# Mutating a minibinder against bacterial thioredoxin

The target is a bacterial thioredoxin: MTDTQQIITLNQDNFDSTISQGVTLVDFYADWCGPCRMLTPVLEEIVKVMAGKLRVGKVDIDANQKIAGTFSVTSVPTMILFKDGKEVNRLVGLRDLDGLKQFVSTVI

The starting binder has 73 residues: MFRIERSGKFYNVFYRDRRSGIRDLLVGFLMEDGTFEHALTEPGRRQYRDYDLDAILRRARRAARRYLRRALQ

Predicted structure:
Amino acid sequence: MTDTQQIITLNQDNFDSTISQGVTLVDFYADWCGPCRMLTPVLEEIVKVMAGKLRVGKVDIDANQKIAGTFSVTSVPTMILFKDGKEVNRLVGLRDLDGLKQFVSTVI
Amino acid sequence: MFRIERSGKFYNVFYRDRRSGIRDLLVGFLMEDGTFEHALTEPGRRQYRDYDLDAILRRARRAARRYLRRALQ
């Protein structure tokens, strides 16, 4: 049973361990950001298509201000790719499935 | 200056300022129904506190509406 077939809710308790090994895509969002919610179905499809290659997590920046500050998240949505605990690329703004596939392909 | 980037039915609205080296600060979105929604976080507002962000957002809204009118022609 792979535990990577769902989007992971990230907080200060699980963020570091989640990104520490392999490739993880993290979506930084806020509840006041209506457009941010439009990424959810795109992220759900990425989870399915990239199963076994990629973990996907979401961070509520208002609930996790230290994490958002650490990565200088100035706008939402911001998606950051991590490889073995280190940021390797980021994408700011709304993207469709093809755009997000292209983005993650830069690492996997 | 503003750069408007289509993503499906939505447009990302980026702000540029050559003097400070801001290349693409996402300030908002032009929504499918023509409304503008902002994107800046509190850390983002703090980072750019020396700018008149309210004025930038007003200009962004106007630029997005002009862009949409031209795109619909």
């Amino acid at each position: 049973m792979t535990d990577t077939q769902q989007i992971i809710t990230l907080n200060q308790d699980n963020f570091d361990s989640t990104i520490s090994q392999g490739v993880t895509l993290v979506d930084f969002y806020a509840d006041w950001c209506g457009p941010c919610r439009m990424l959810t179905p795109v992220l759900e499809e990425i989870v399915k298509v990239m199963a076994g290659k990629l973990r996907v997590g979401k961070v509520d920046i208002d609930a996790n201000q230290k994490i958002a500050g650490t990565f200088s998240v100035t706008s939402v949505p911001t998606m950051i790719l991590f490889k073995d605990g280190k940021e390797v690329n980021r994408l700011v703004g709304l993207r469709d499935l093809d755009g997000l596939k292209q983005f993650v392909s830069t690492v996997i | 200056m503003f750069r408007i980037e289509r993503s499906g039915k939505f447009y990302n609205v980026f702000y540029r300022d050559r003097r400070s080296g801001i290349r693409d600060l996402l300030v908002g979105f032009l929504m499918e129904d023509g409304t503008f929604e902002h994107a800046l976080t509190e850390p983002g507002r703090r980072q750019y506190r020396d700018y008149d962000l309210d004025a930038i957002l007003r200009r962004a809204r106007r630029a997005a509406r002009r862009y949409l009118r031209r795109a619909l022609q």

The site runs from the target's W32, P35 and M38, across the loop around T74 to P77, to the stretch from V92 to D96. The binder meets it with four strands and a loop. All structures and binding verdicts here come from calculation, and none from experiment.

Each mutant is built on the best design so far, called the working design, and compared with it. Substitutions are always in the binder.

## 1. Position 12

The first substitution is N to R at position 12, in strand 2. The asparagine lies against target G93 and L94 and hydrogen-bonds to the L94 backbone.

Predicted binding is greatly reduced. Arginine keeps the hydrogen bond but loses the L94 packing and brings a positive charge near target R95. The salt bridge from binder E5 to R95 also disappears, so both poor fit and repulsion may contribute.

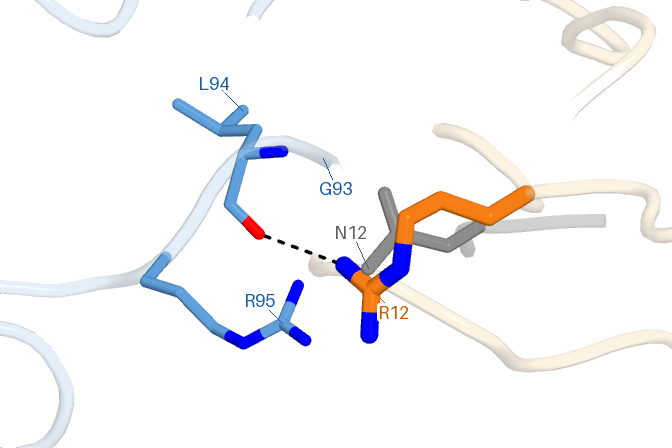
N to R at position 12 beside target G93, L94 and R95, with the old side chain gray, the new one orange and target residues blue. Throughout, dashed lines are the polar contacts of just the one model drawn; a bond that most other predictions lack is treated as absent in the text.

## 2. Positions 10 and 29

This mutant combines F to Y at position 10 with F to H at position 29. Binder F10 rests on target M38 and L94, and binder F29 on target P35, P77 and L94.

It is a better predicted binder and becomes the working design. Y10 keeps both partners, while H29 keeps P35 and L94. More polar rings may suit a partly exposed patch, but the contacts, which only thin out, don't explain the gain or assign it to either substitution.

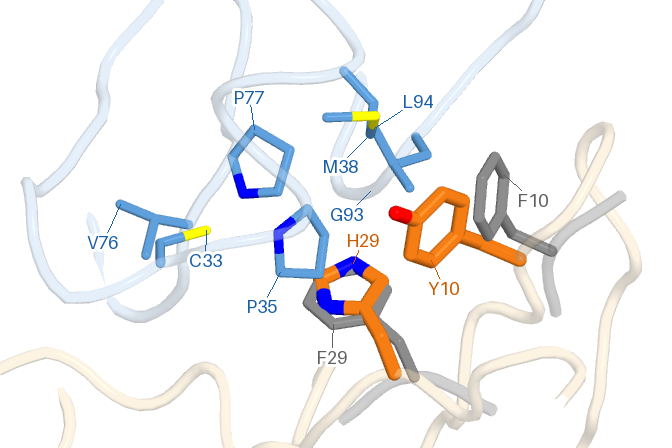
F to Y at position 10 and F to H at position 29, near target P35, M38, P77 and L94.

## 3. Positions 12 and 26

Next come N to D at position 12 and L to A at position 26. N12 holds target G93 and L94. L26, in strand 3, covers target S75 and V92 and hydrogen-bonds to S75 through its backbone.

The modelled interaction gets much weaker. D12 forms a salt bridge with target R95 but lets go of L94, and binder E5 loses its own bridge to R95. Alanine hardly reaches S75 or V92. The new charge pair apparently cannot cover these losses.

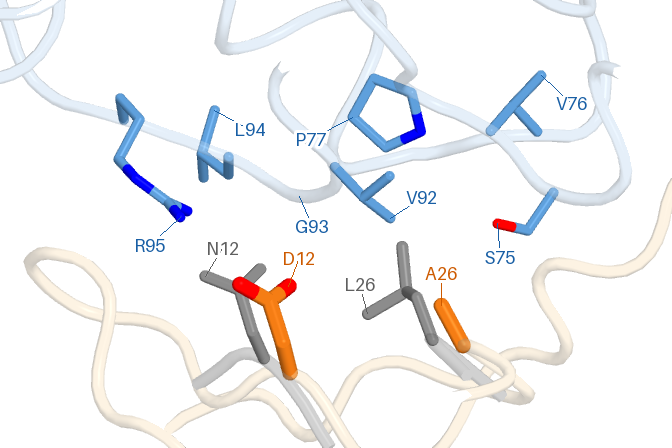
N to D at position 12 and L to A at position 26, with target S75, V92, L94 and R95.

## 4. Positions 5, 39 and 40

The substitutions are E to Y at position 5, A to S at position 39 and L to T at position 40. E5 pairs with target R95, A39 makes a backbone-to-backbone hydrogen bond with target V76, and L40 only grazes the target.

This mutant scores far below the working design. Positions 39 and 40 behave much as before, but Y5 finds no lasting partner. The missing salt bridge is the likeliest cause, though it is not tested alone.

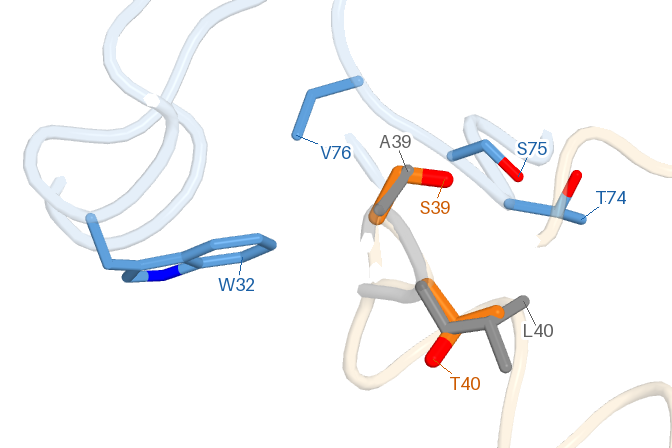
A to S at position 39 and L to T at position 40, near target W32, T74, S75 and V76.

## 5. Positions 5 and 26

Here E to S at position 5 accompanies L to F at position 26. The old residues supply the bridge to target R95 and the cover over target S75 and V92.

The calculation strongly disfavors the pair. F26 retains leucine's contacts and also touches target G93, whereas S5 makes no steady contact. Suspicion again falls on the lost salt bridge, although the bulkier ring could share the blame.

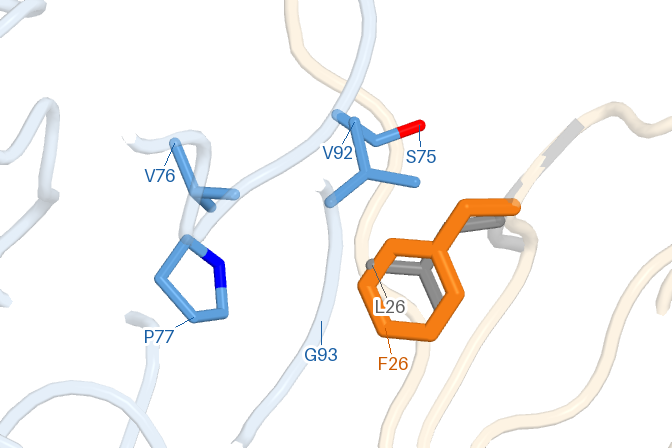
L to F at position 26, among target S75, V92 and G93.

## 6. Positions 25 and 39

This mutant carries L to M at position 25 and A to M at position 39. L25 brushes target T74 and S75, and A39 bonds to the target V76 backbone.

It is a much poorer predicted binder. M25 has no stable contact. M39 keeps the backbone bond and adds packing on target C33, P35 and V76, but binder L26 loses its bond to S75 and binder H38 leaves target W32. The longer side chain may be shifting its neighbors out of place.

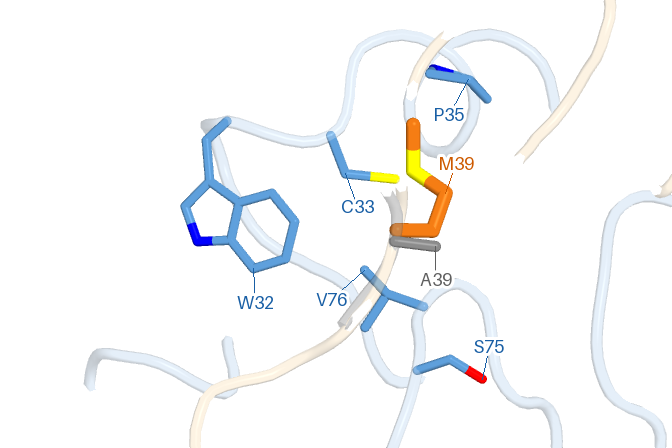
A to M at position 39, next to target C33, P35 and V76.

## 7. Position 43

The substitution is P to V at position 43, in the binder's helix. Proline makes only glancing contact with target A68, G69 and V73.

Predicted binding is improved, and V43 joins the working design. Valine settles against target A68, S72 and V73. Its branched, nonpolar side chain probably fills a shallow patch that the proline ring cannot reach well.

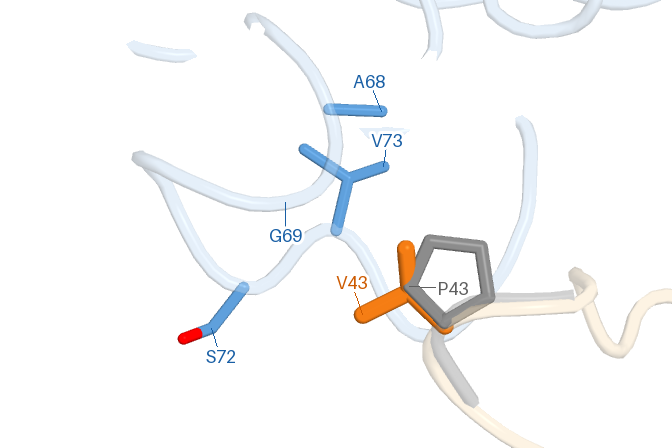
P to V at position 43, facing target A68, G69, S72 and V73.

## 8. Positions 26 and 39

Now L to E at position 26 is paired with A to E at position 39. In the working design, L26 lies over target S75, V92 and G93, while A39 bonds to the target V76 backbone.

The mutant scores far lower. E26 hydrogen-bonds to S75 and touches V92 but loses G93. E39 presses on target C33 and V76, and binder H38 again leaves target W32. Neither carboxylate gains a salt bridge, so shielding them from water is probably costly.

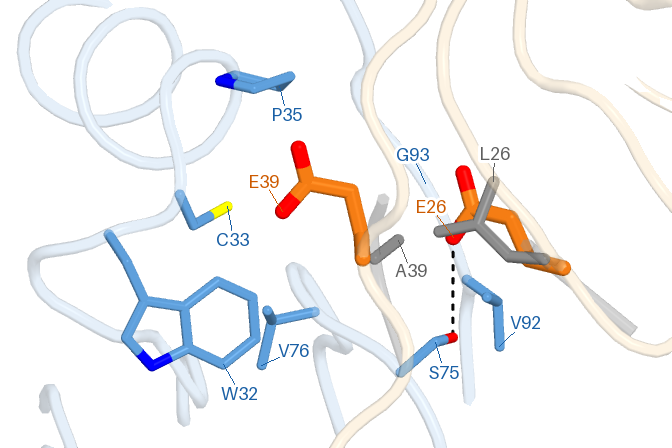
L to E at position 26 and A to E at position 39, with target C33, S75, V76 and V92.

## 9. Positions 7, 31 and 42

This mutant has S to V at position 7, M to A at position 31 and E to R at position 42. S7 hydrogen-bonds to the target L94 backbone. Neither M31 nor E42 has a steady partner in the working design.

The calculation favors the combination, and all three substitutions are carried forward. V7 trades the hydrogen bond for packing along target L94, R95 and D96. R42 hydrogen-bonds to target Q65, and A31 stays clear. Either new interaction could help, but their shares can't be separated.

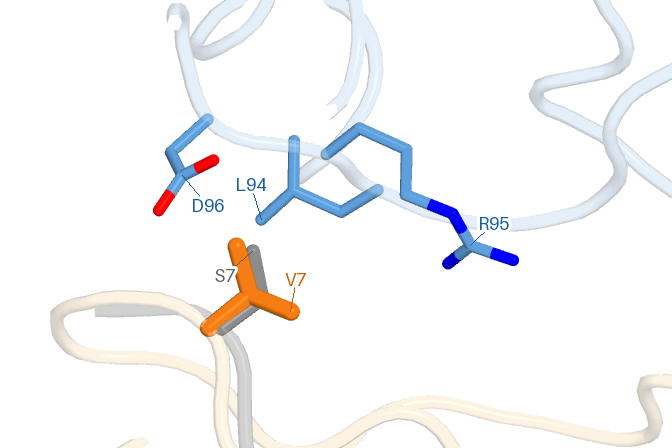
S to V at position 7, alongside target L94, R95 and D96.

## 10. Positions 7, 12 and 39

The changes are V to L at position 7, N to T at position 12 and A to I at position 39. V7 spans target L94 to D96, N12 holds target G93 and L94, and A39 bonds to target V76.

Predicted binding is sharply reduced. L7 touches only L94, and T12 loses steady contact altogether. I39 adds packing on V76, but the binder's L26 bond to target S75 and H38 contact with target W32 both go. Any of the three could be responsible.

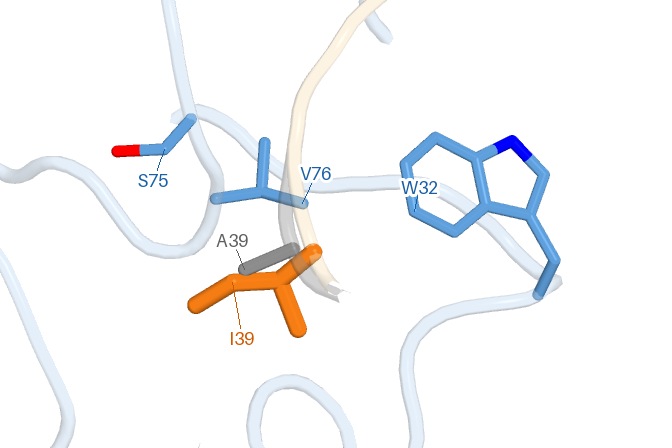
A to I at position 39, near target W32, S75 and V76.

## 11. Position 12

This time the substitution is N to Y at position 12, replacing the amide that sits on target G93 and L94 and bonds to the L94 backbone.

The modelled interaction becomes far weaker. Tyrosine reaches target P35 and L94 but gives up G93 and the hydrogen bond, and binder V7, Y10 and L26 each lose a contact. The spot seems to need asparagine's particular fit, since no replacement keeps both its packing and its hydrogen bond.

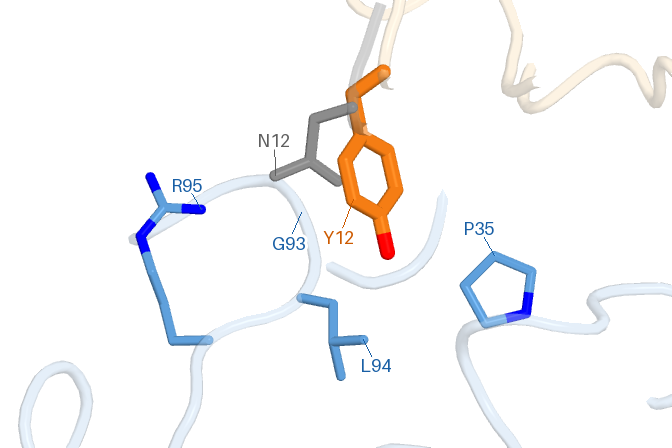
N to Y at position 12, with target P35, G93, L94 and R95.

## 12. Position 14

This mutant makes F to Y at position 14, in strand 2, where phenylalanine just skims target V92 and R95.

Predicted binding is essentially unchanged, so F14 stays. Tyrosine hydrogen-bonds to the V92 backbone and to R95. Those bonds may simply replace ones that water would otherwise make.

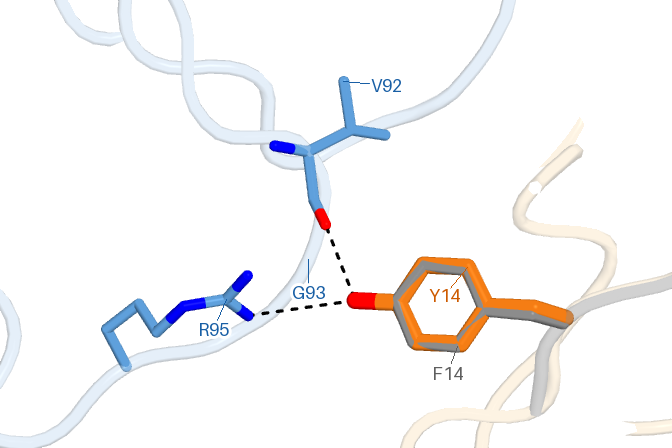
F to Y at position 14, beside target V92 and R95.

## 13. Position 26

The substitution is L to R at position 26. Leucine packs against target S75, V92 and G93, with its backbone bonded to S75.

Arginine makes a much poorer predicted binder. It still touches V92 and G93 and bonds to the target V76 backbone, but S75 is abandoned and binder N12 loses its packing. A long, charged side chain probably fits badly where the compact, nonpolar leucine sits.

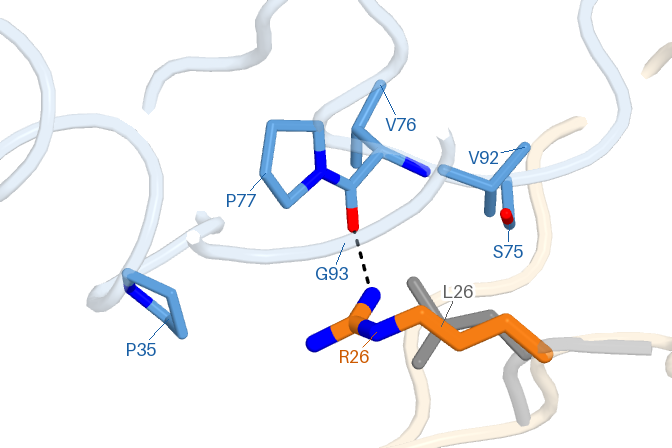
L to R at position 26, among target S75, V76, V92 and G93.

## 14. Positions 39 and 40

Here A to L at position 39 comes with L to F at position 40. A39 bonds to the target V76 backbone, and L40 lightly touches target W32, T74 and S75.

The mutant scores below the working design. L39 keeps the bond and reaches target P35, while F40 remains peripheral. Binder T41 loses its packing on V76, and binder H38 leaves W32. Crowding at position 39 is again plausible.

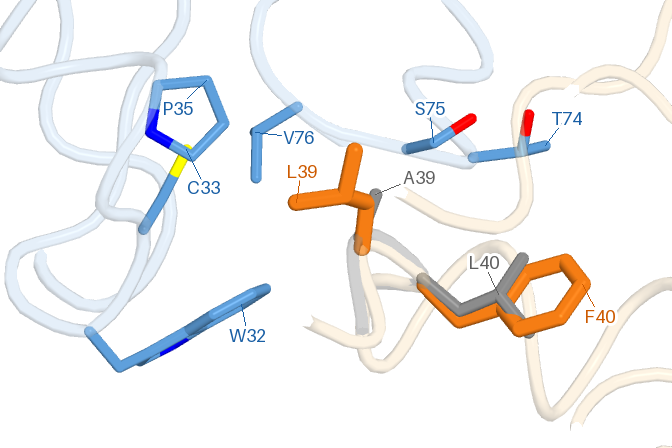
A to L at position 39 and L to F at position 40, near target W32, P35, S75 and V76.

## 15. Positions 7, 25 and 26

This mutant combines V to Q at position 7, L to I at position 25 and L to F at position 26. V7 lies along target L94 to D96, L25 grazes target T74 and S75, and L26 covers target S75, V92 and G93.

It is heavily disfavored by the calculation. Q7 loses D96, and I25 has no steady partner. F26 keeps the packing but not the backbone bond to S75, and binder N12 stops packing on L94. Several small misfits may add up.

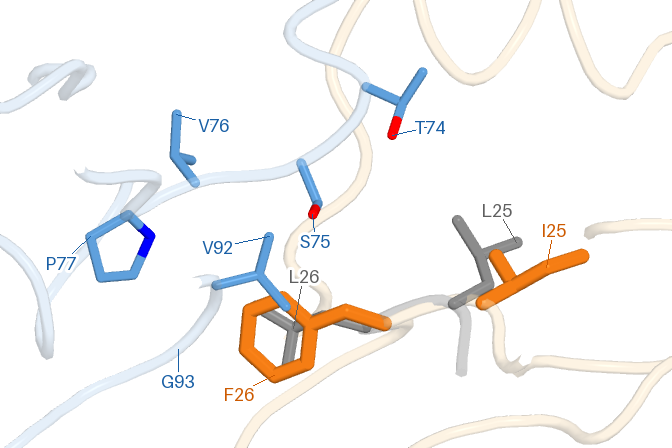
L to I at position 25 and L to F at position 26, with target T74, S75, V92 and G93.

## 16. Position 38

The substitution is H to Y at position 38, where the binder's histidine leans on target W32.

The mutant scores about level with the working design, which keeps H38. Tyrosine makes only faint contact with W32. This suggests that losing that contact is not, by itself, what hurts the position 39 mutants.

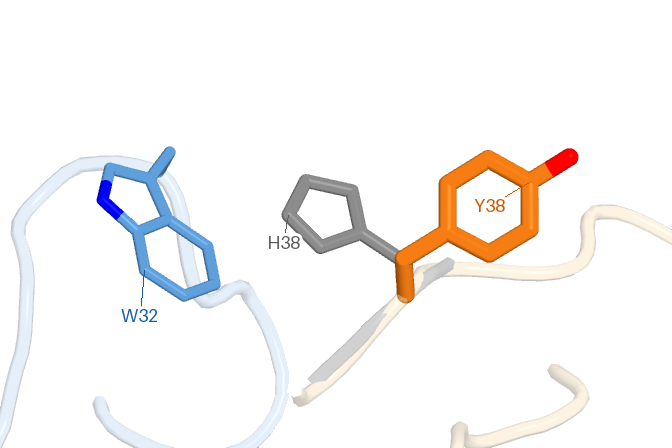
H to Y at position 38, next to target W32.

## 17. Positions 26, 40 and 42

The substitutions are L to N at position 26, L to K at position 40 and R to K at position 42. L26 covers target S75, V92 and G93, L40 sits at the rim, and R42 bonds to target Q65.

Predicted binding is greatly reduced. The calculation cannot place this mutant on the target with confidence, so no new contacts can be read. Losing the nonpolar L26 is a reasonable suspect, but only that.

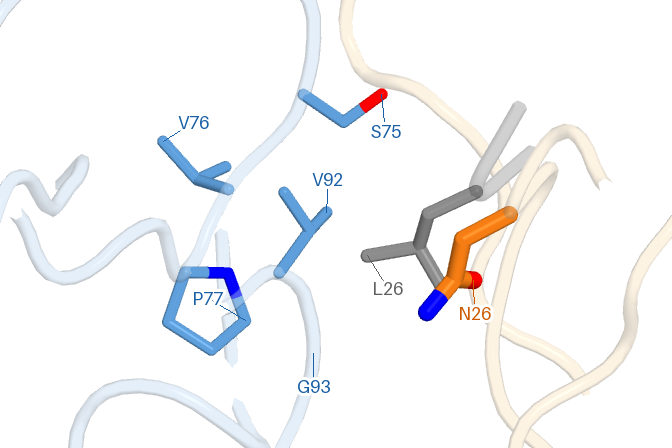
L to N at position 26, overlaid on the earlier design's pose, near target S75, V92 and G93.

## What this target wants

The best design overall is mutant 9: MFRIERVGKYYNVFYRDRRSGIRDLLVGHLAEDGTFEHALTRVGRRQYRDYDLDAILRRARRAARRYLRRALQ

It carries V7, Y10, H29, A31, R42 and V43. It is a far better predicted binder than the start, and its interface is modelled with confidence.

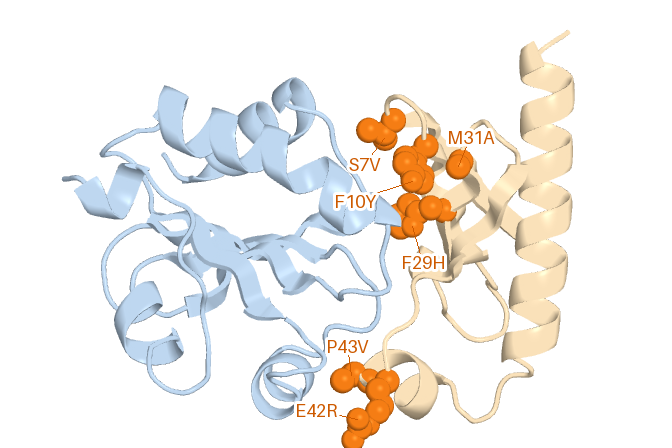
The final complex, with the target pale blue, the binder pale orange and side chains that differ from the start as orange spheres.

The predictions favor a binder that follows the target's exposed backbone closely. Binder A39 bonds to target V76, and binder T41, never varied here, bonds to target V73 and T74 while packing on I61 and the surrounding loop. The small amide of binder N12 fits target G93 and L94, and the nonpolar binder L26 covers target S75, V92 and G93. Single substitutions at 12 and 26 are strongly disfavored.

Around that center, the calculation favors valine at 43 against target A68, S72 and V73. The best design also has valine at 7 along target L94 to D96, polar rings at 10 and 29 by target P35, and arginine at 42 for target Q65, though these arrive in groups. Glutamate at 5 for target R95 and alanine at 39 look worth keeping, with the caveat that neither is changed alone.

On these predictions, avoid bulk or charge at 12 and 39, charge at 26, and removal of the acid at 5. Tyrosine is tolerated at 14 and 38 without benefit, and added contacts are a poor bargain when they displace existing ones.